User: A helical glutamate sits in the site this antibody Fv faces, on the carrier domain of the hydroxamate-type ferrichrome siderophore peptide synthetase of Schizosaccharomyces pombe.

Target: IHLNETEKILLEGFSKIICLPQDSVDISNNFFQLGMDSIRSIHLCSYLRNKGLNVSVSDILQHSSIEKLAHYLQYEK

Starting Fv: VH: QVQLVQSGAEVKKPGASVKVSCKASGYTFTRYYTHWVRQAPGQGLEWMGYISAYYDRIKYNEKFRGKATMTSDTSASTAYMELSSLRSDDTAVYYCARGHGVHYYLDYWGQGTTVTVSS VL: DIVMTQSPSTLSASVGDRVTITCKASQDIKNDLAWYQQKPGKAPKLLISDADKLQSGVPSRFSGSGSGTEFTLTISSLQPDDFATYFCQQDFDEPPTFGQGTKLEIK

Predicted structure:
Amino acid sequence: IHLNETEKILLEGFSKIICLPQDSVDISNNFFQLGMDSIRSIHLCSYLRNKGLNVSVSDILQHSSIEKLAHYLQYEK
Amino acid sequence: QVQLVQSGAEVKKPGASVKVSCKASGYTFTRYYTHWVRQAPGQGLEWMGYISAYYDRIKYNEKFRGKATMTSDTSASTAYMELSSLRSDDTAVYYCARGHGVHYYLDYWGQGTTVTVSS
Amino acid sequence: DIVMTQSPSTLSASVGDRVTITCKASQDIKNDLAWYQQKPGKAPKLLISDADKLQSGVPSRFSGSGSGTEFTLTISSLQPDDFATYFCQQDFDEPPTFGQGTKLEIK
């Protein structure tokens, strides 16, 4: 599977914040069911902004998977 | 113009198999998910799964794992779904549909294929 | 699986009426909800995505609202073409699931 740059950055950040190996995470899975919550979304937001993504905590909370969030950040925001 | 055209209606006996085709046109087939949805008589809609050539991924609703097998032929812009070991309760209209971006909501639908399973 | 429950199951109305159809999710699905219209013998047609985003070519008399667990589809002034069955669908978690449908009939 080919991940674009935004998807790669999101997967790296998510995996780090949730403490899961990247290869165990399906970017289509609902990340709230994998442990994302309000507090972790703040930490993820900080990580992603440090990597250069224009993202808010609200953006993270309103998109239920890495795949959806990446699509939003690339084509909708 | 986006279009999905499905194969014609099928009448099958219990225990048989059926393979439904869904030919896409008017868009780049490999850039979109093709979903399958069934509608049994007098019942609502049930998502069966999708196939994505972009991610090289197939997802099944666990309810239909082992019943349905999804494949595609990217050179023909065509998705297929095979139903095995047919039973009378597999009688339904089967739709293919295109996912909107990476979402599960479906912006374009095929016309449906009626599969009737009777003895 | 997330259960989507629609009300009412059947609605009788007249041309010109304002009608409201409700969809309730068994858990918080944020704004990840779509509405479809289906006429007899035809495939469903997507009307609304993300709870309130009207799809291209859908008349402006259709609107959606809600978030979390409760959502509504409103038709502000019912037209003859609007008599159909309406389904909601959550886009939040796998498997995506549909409501049981609301049949909108001529009074």

How do they meet?

Reply: Every structure and outcome here is computed, not measured. Numbering is sequential along each chain; binder residues are marked heavy or light, and unmarked ones are the target's. That glutamate, E67, hydrogen-bonds to heavy Y33 and forms a salt bridge with heavy R57, while neighboring K68 pairs with light D91.

User: Trial 1 combines heavy Y104F with light K30I and D93S. What happens?

Reply: Light K30 rests on F32, light D93 grazes N30 and Q33, and heavy Y104 has no stable contact. The modelled interface deteriorates sharply. No reliable pose emerges, leaving the cause unclear.

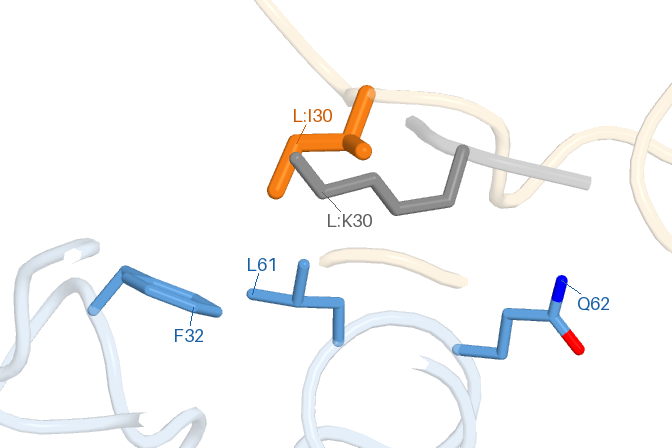
Light K30I near F32, L61 and Q62, with the old side chain gray, the new orange and target residues blue. The close-ups each come from a single predicted structure, whose polar contacts are dashed; a bond that most other predictions lack is treated as absent in the text.

User: And trial 2, light K30D, F92Y and D93T?

Reply: Besides revisiting two positions, this changes light F92, which lies against N30, F32 and S64. The set is predicted to be very harmful. Its placement is uncertain; an added hydroxyl may suit that patch poorly.

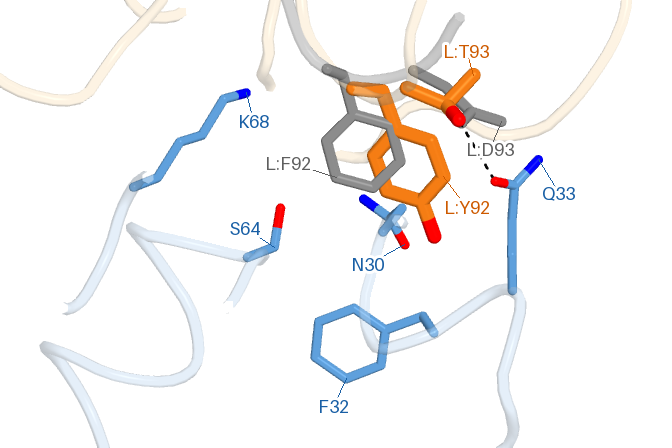
Light F92Y and D93T beside target N30, F32 and Q33.

User: What about heavy Y33F and V102Y with light D91S in trial 3?

Reply: Heavy Y33 bonds to E67, heavy V102 touches E67, K68 and H71, and light D91 pairs with K68. Replacing them is predicted to impair binding severely. No convincing pose remains, perhaps because two polar partners disappear as bulk increases.

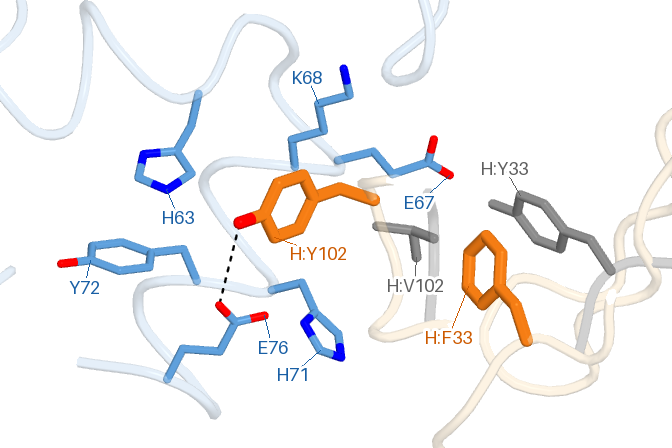
Heavy V102Y and Y33F near target E67, K68 and H71.

User: Trial 4 has heavy Y55L, I58T and H103A.

Reply: Heavy Y55 hydrogen-bonds to E7 and contacts I1, I27 and E67; heavy H103 touches K68; heavy I58 lacks a consistent partner. The modelled interface deteriorates greatly. Docking is uncertain, possibly from losing two contacting rings.

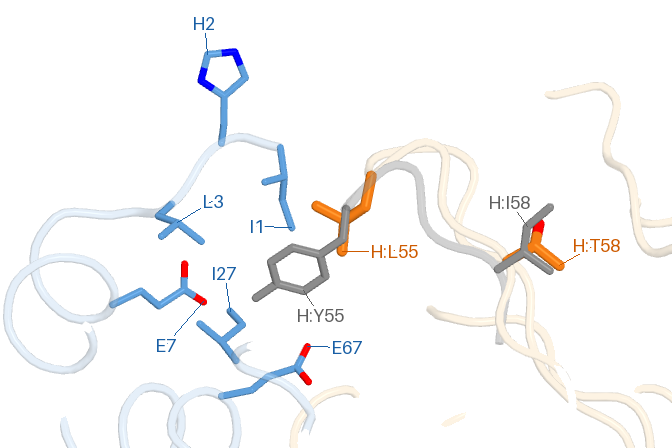
Heavy Y55L and I58T overlaid on the earlier pose, near target E7 and I27.

User: How does trial 5 fare, heavy H100T with light K30R and E94V?

Reply: Heavy H100 makes no lasting contact, light K30 meets F32, and light E94 brushes S28. The combination is predicted to be harmless but no better, so the start remains the running best. Light R30 bonds to the L61 backbone and light V94 settles against S28, but heavy Y55 loses its E7 bond. Gains and losses may cancel.

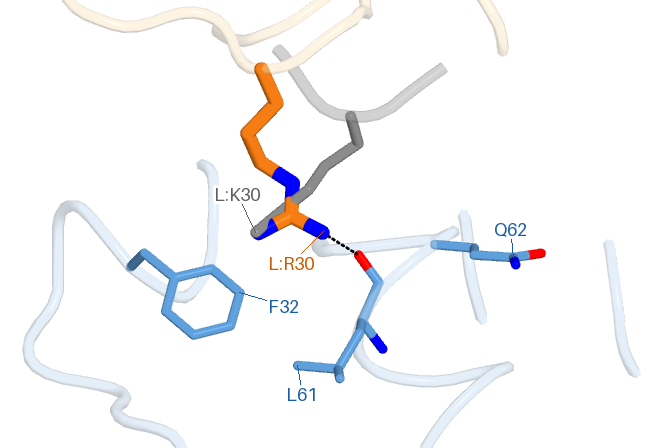
Light K30R with F32, L61 and Q62.

User: Trial 6 brings heavy Y55M and R57L, plus light F92Y.

Reply: The originals supply the E7 hydrogen bond, the E67 salt bridge and packing around N30, respectively. These mutations are predicted to be very harmful. There is no trustworthy pose, though removing a positive charge beside E67 plausibly contributes.

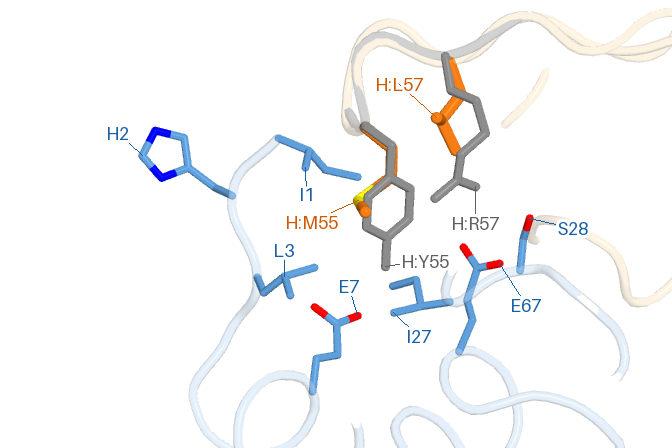
Heavy Y55M and R57L overlaid on the earlier pose, near target E7 and E67.

User: And heavy Y55L and V102L with light D32G, trial 7?

Reply: Heavy Y55 and V102 both touch target E67, while light D32 skims Q62, S64 and K68. The modelled interface deteriorates badly. Without a dependable pose, the cause stays unresolved.

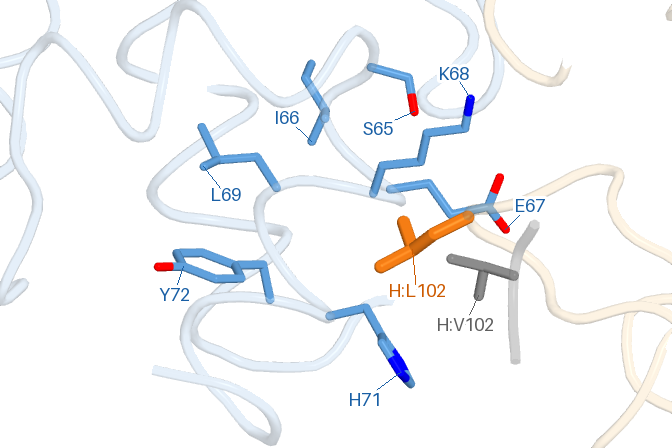
Heavy V102L overlaid on the earlier pose, near E67, K68 and H71.

User: Trial 8 combines heavy Y54L and L106F with light E94V.

Reply: Neither heavy residue has a stable contact, and light E94 only brushes S28. The modelled interface improves greatly, making this the running best. The pose shifts: heavy L54 meets Y75, light V94 rests on S28, heavy Y50 bonds to E67, and heavy Y55 switches its hydrogen bond from E7 to H71. The new seating may explain the gain. Trial 5 also had light E94V, so that mutation alone is probably insufficient.

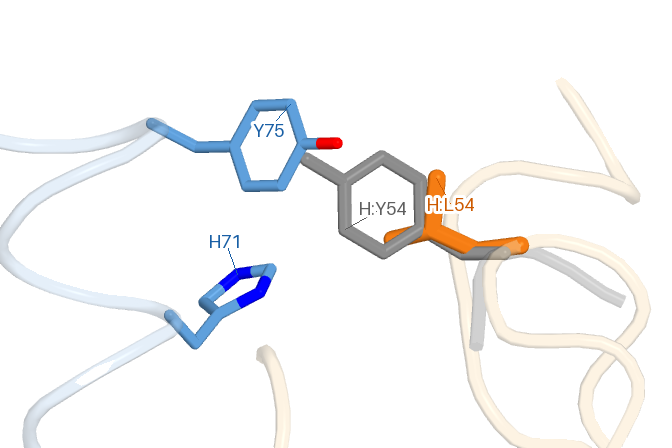
Heavy Y54L near H71 and Y75, with the old binder overlaid on the new pose.

User: What do heavy H100T and V102L do in trial 9?

Reply: Heavy H100 still lacks a partner; heavy V102 touches E67, K68 and H71. The pair is predicted to be helpful and carries forward. Heavy L102 reaches H71, Y72 and E76, while heavy T100 stays unengaged. Leucine's longer nonpolar side chain probably covers the helix better, though its effect isn't isolated.

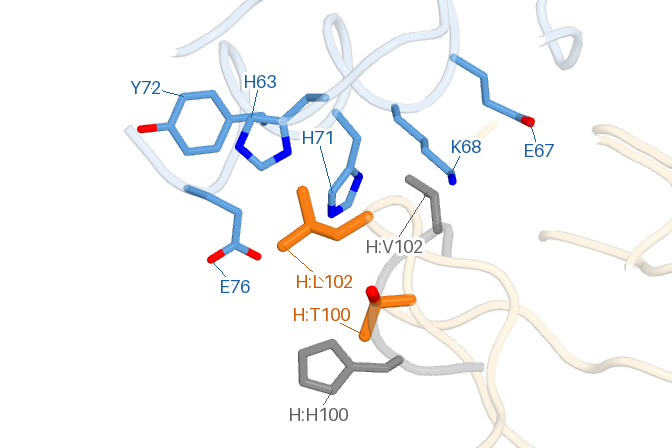
Heavy V102L and H100T near target H71, Y72 and E76.

User: Trial 10 has heavy G101P with light D93N and P96L.

Reply: Heavy G101 grazes E67, K68 and H71, light D93 now bonds to N29, Q33 and the N30 backbone, and light P96 has no regular contact. The mutations are predicted to improve binding and join the running best. Heavy P101 lies against H71, and heavy L102 gains K68. Of those three bonds, light N93 keeps only the backbone one, while light L96 adds no contact. Proline may stiffen the loop while offering H71 a nonpolar surface.

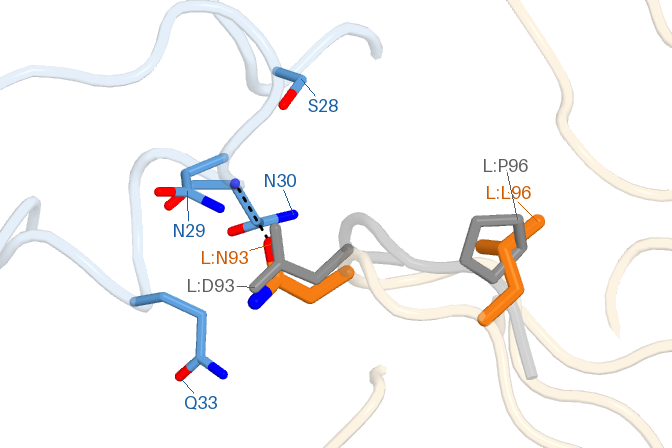
Light D93N and P96L near target N29, N30 and Q33.

User: What about trial 11, heavy Y104H with light Q27L and N93S?

Reply: Heavy Y104 now bonds to E67 and leans on K68, light Q27 bonds to Q33, and light N93 contacts N30 and Q33. The set is predicted to be very harmful. Heavy H104 keeps the E67 bond without the K68 packing, light L27 scarcely reaches Q33, and heavy R57 loses its E67 bridge. Light S93 gains hydrogen bonds, which apparently cannot compensate.

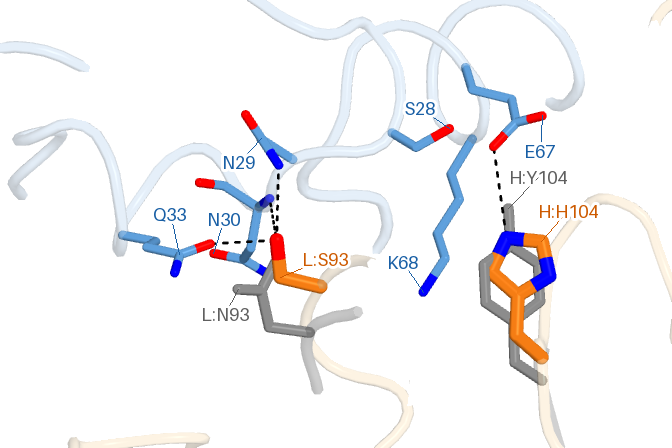
Light N93S and heavy Y104H with N30, Q33, E67 and K68.

User: Trial 12 pairs heavy Y55S and P101R.

Reply: Both originals press against H71, the tyrosine also hydrogen-bonding to it. The modelled interface deteriorates steeply. No reliable pose forms, perhaps because H71 loses two supporting rings.

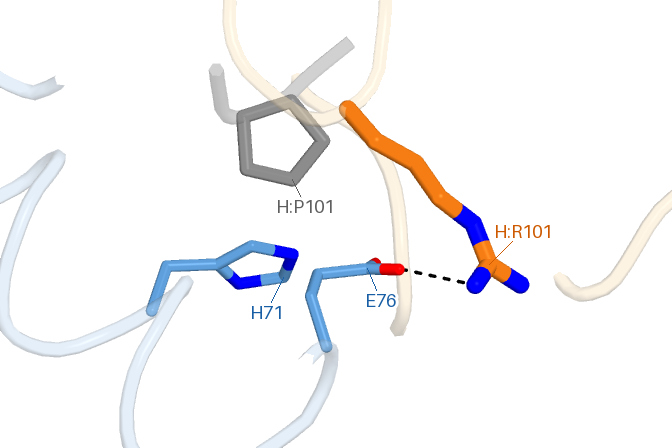
Heavy P101R beside H71 and E76.

User: And heavy P101K and Y104E in trial 13?

Reply: The proline touches H71; the tyrosine spans E67 and K68. These mutations are predicted to impair binding greatly. Yet heavy K101 forms a salt bridge with E76, and heavy E104 another with K68. Such charge pairs may not repay the loss of proline's rigidity and tyrosine's E67 bond.

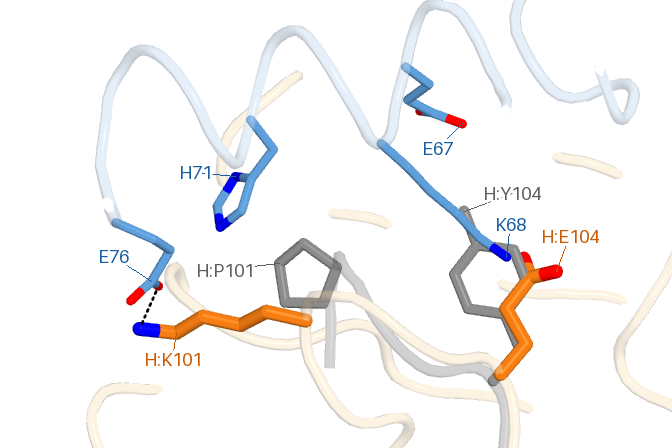
Heavy P101K and Y104E with target E67, K68, H71 and E76.

User: Trial 14 takes heavy P101S and light D91Y.

Reply: Heavy P101 sits on H71, and light D91 now only grazes K68. The pair is predicted to be strongly harmful. Heavy S101 nevertheless hydrogen-bonds to H71, and the light Y91 backbone to K68. The contacts don't explain this result.

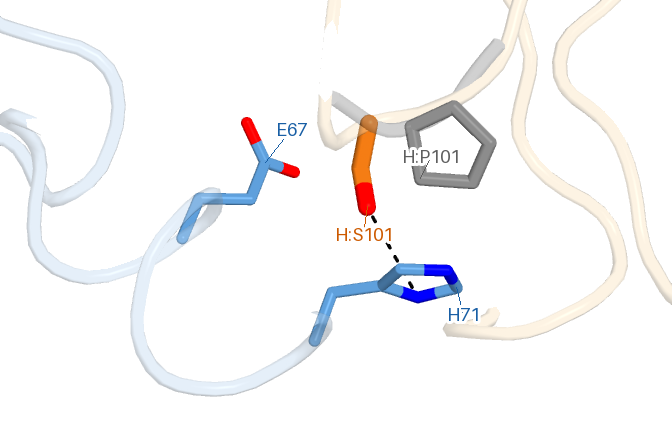
Heavy P101S near E67 and H71.

User: How about heavy P101A with light N93R, trial 15?

Reply: The proline contacts H71, the asparagine N30 and Q33. The modelled interface deteriorates markedly. With no credible pose, a looser loop or crowding by arginine is only conjecture.

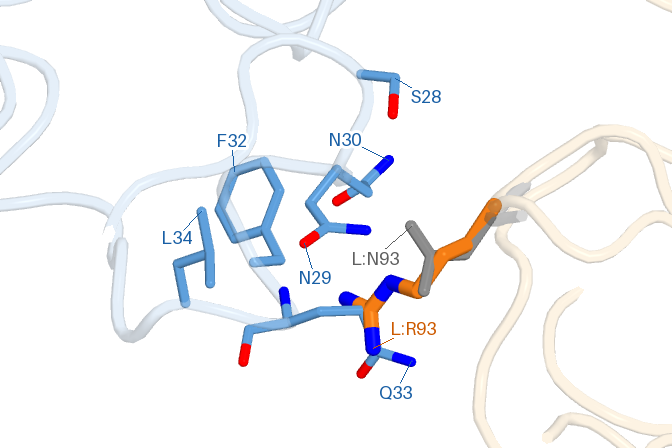
Light N93R overlaid on the earlier pose, near N30 and Q33.

User: Trial 16 uses heavy Y55R and L102V.

Reply: Heavy Y55 bonds to H71, while heavy L102 covers K68, H71, Y72 and E76. Changing both is predicted to impair binding severely. Placement becomes uncertain, possibly because less of the helix is covered.

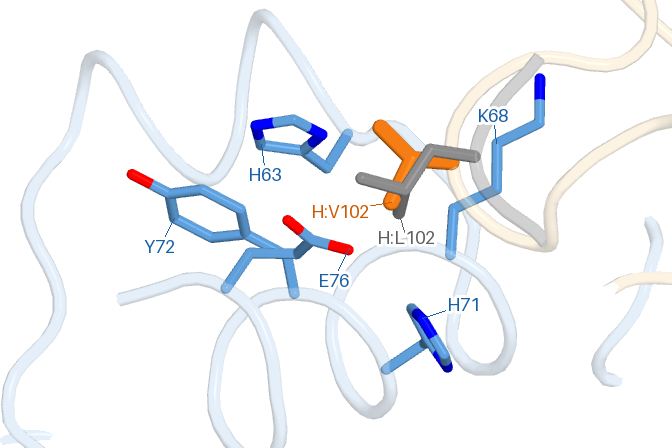
Heavy L102V near K68, H71, Y72 and E76.

User: What of heavy Y55L, T100D and P101G in trial 17?

Reply: The tyrosine and proline hold H71; the threonine has no stable partner. The trio is predicted to be very harmful. Heavy L55 merely skims N4, E7 and E67, heavy G101 hardly reaches K68 and H71, and heavy D100 stays unengaged. Looser packing around H71 is a likely cause.

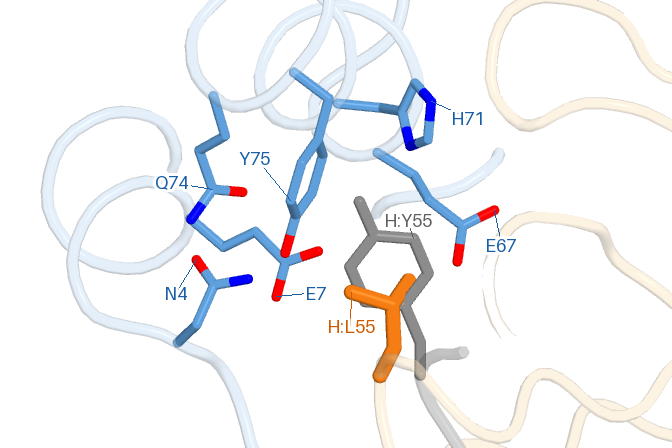
Heavy Y55L with N4, E7, E67 and H71.

User: And trial 18, heavy P101K and L102Q?

Reply: Both originals contact H71, with leucine extending to K68, Y72 and E76. The modelled interface deteriorates sharply. No dependable pose results; flexible polar side chains may be poor substitutes for this nonpolar pair.

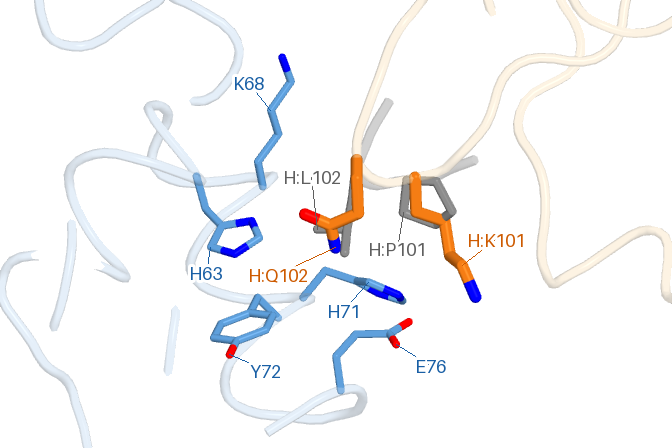
Heavy L102Q and P101K near target H71, Y72 and E76.

User: Which design is best overall?

Reply: The trial 10 design, which is predicted to improve binding greatly over the start. It carries heavy Y54L, H100T, G101P, V102L and L106F, with light D93N, E94V and P96L.

Its sequence: VH: QVQLVQSGAEVKKPGASVKVSCKASGYTFTRYYTHWVRQAPGQGLEWMGYISALYDRIKYNEKFRGKATMTSDTSASTAYMELSSLRSDDTAVYYCARGTPLHYYFDYWGQGTTVTVSS VL: DIVMTQSPSTLSASVGDRVTITCKASQDIKNDLAWYQQKPGKAPKLLISDADKLQSGVPSRFSGSGSGTEFTLTISSLQPDDFATYFCQQDFNVPLTFGQGTKLEIK

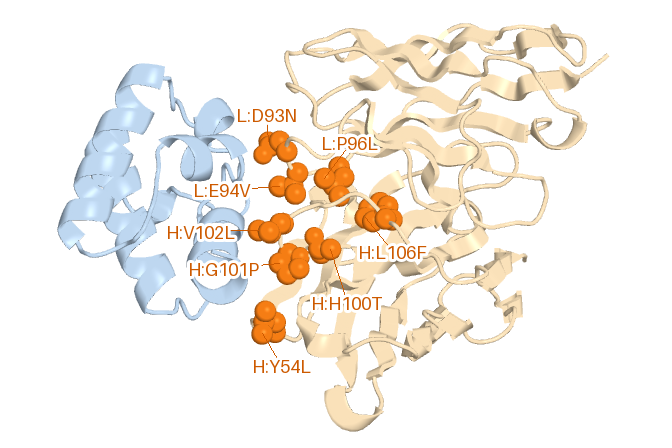
The final complex, target pale blue and binder pale orange, with side chains changed from the start as orange spheres.

User: What does this target want from a binder?

Reply: The predictions favor rings and nonpolar side chains around H71, supplied by heavy Y55, P101 and L102. They favor hydroxyl donors for target E67, from heavy Y50 and Y104, and positive partners for the acidic residues: heavy R57 for E7 and E67, heavy K59 for D26. Along S28 to Q33, they favor packing from light V94, F92 and K30, with amide hydrogen bonds from light Q27 and N93.

They disfavor replacing heavy Y55 or P101, or trading packing for extra charge pairs and hydrogen bonds. Because every trial combines mutations, these preferences for single positions remain inferences.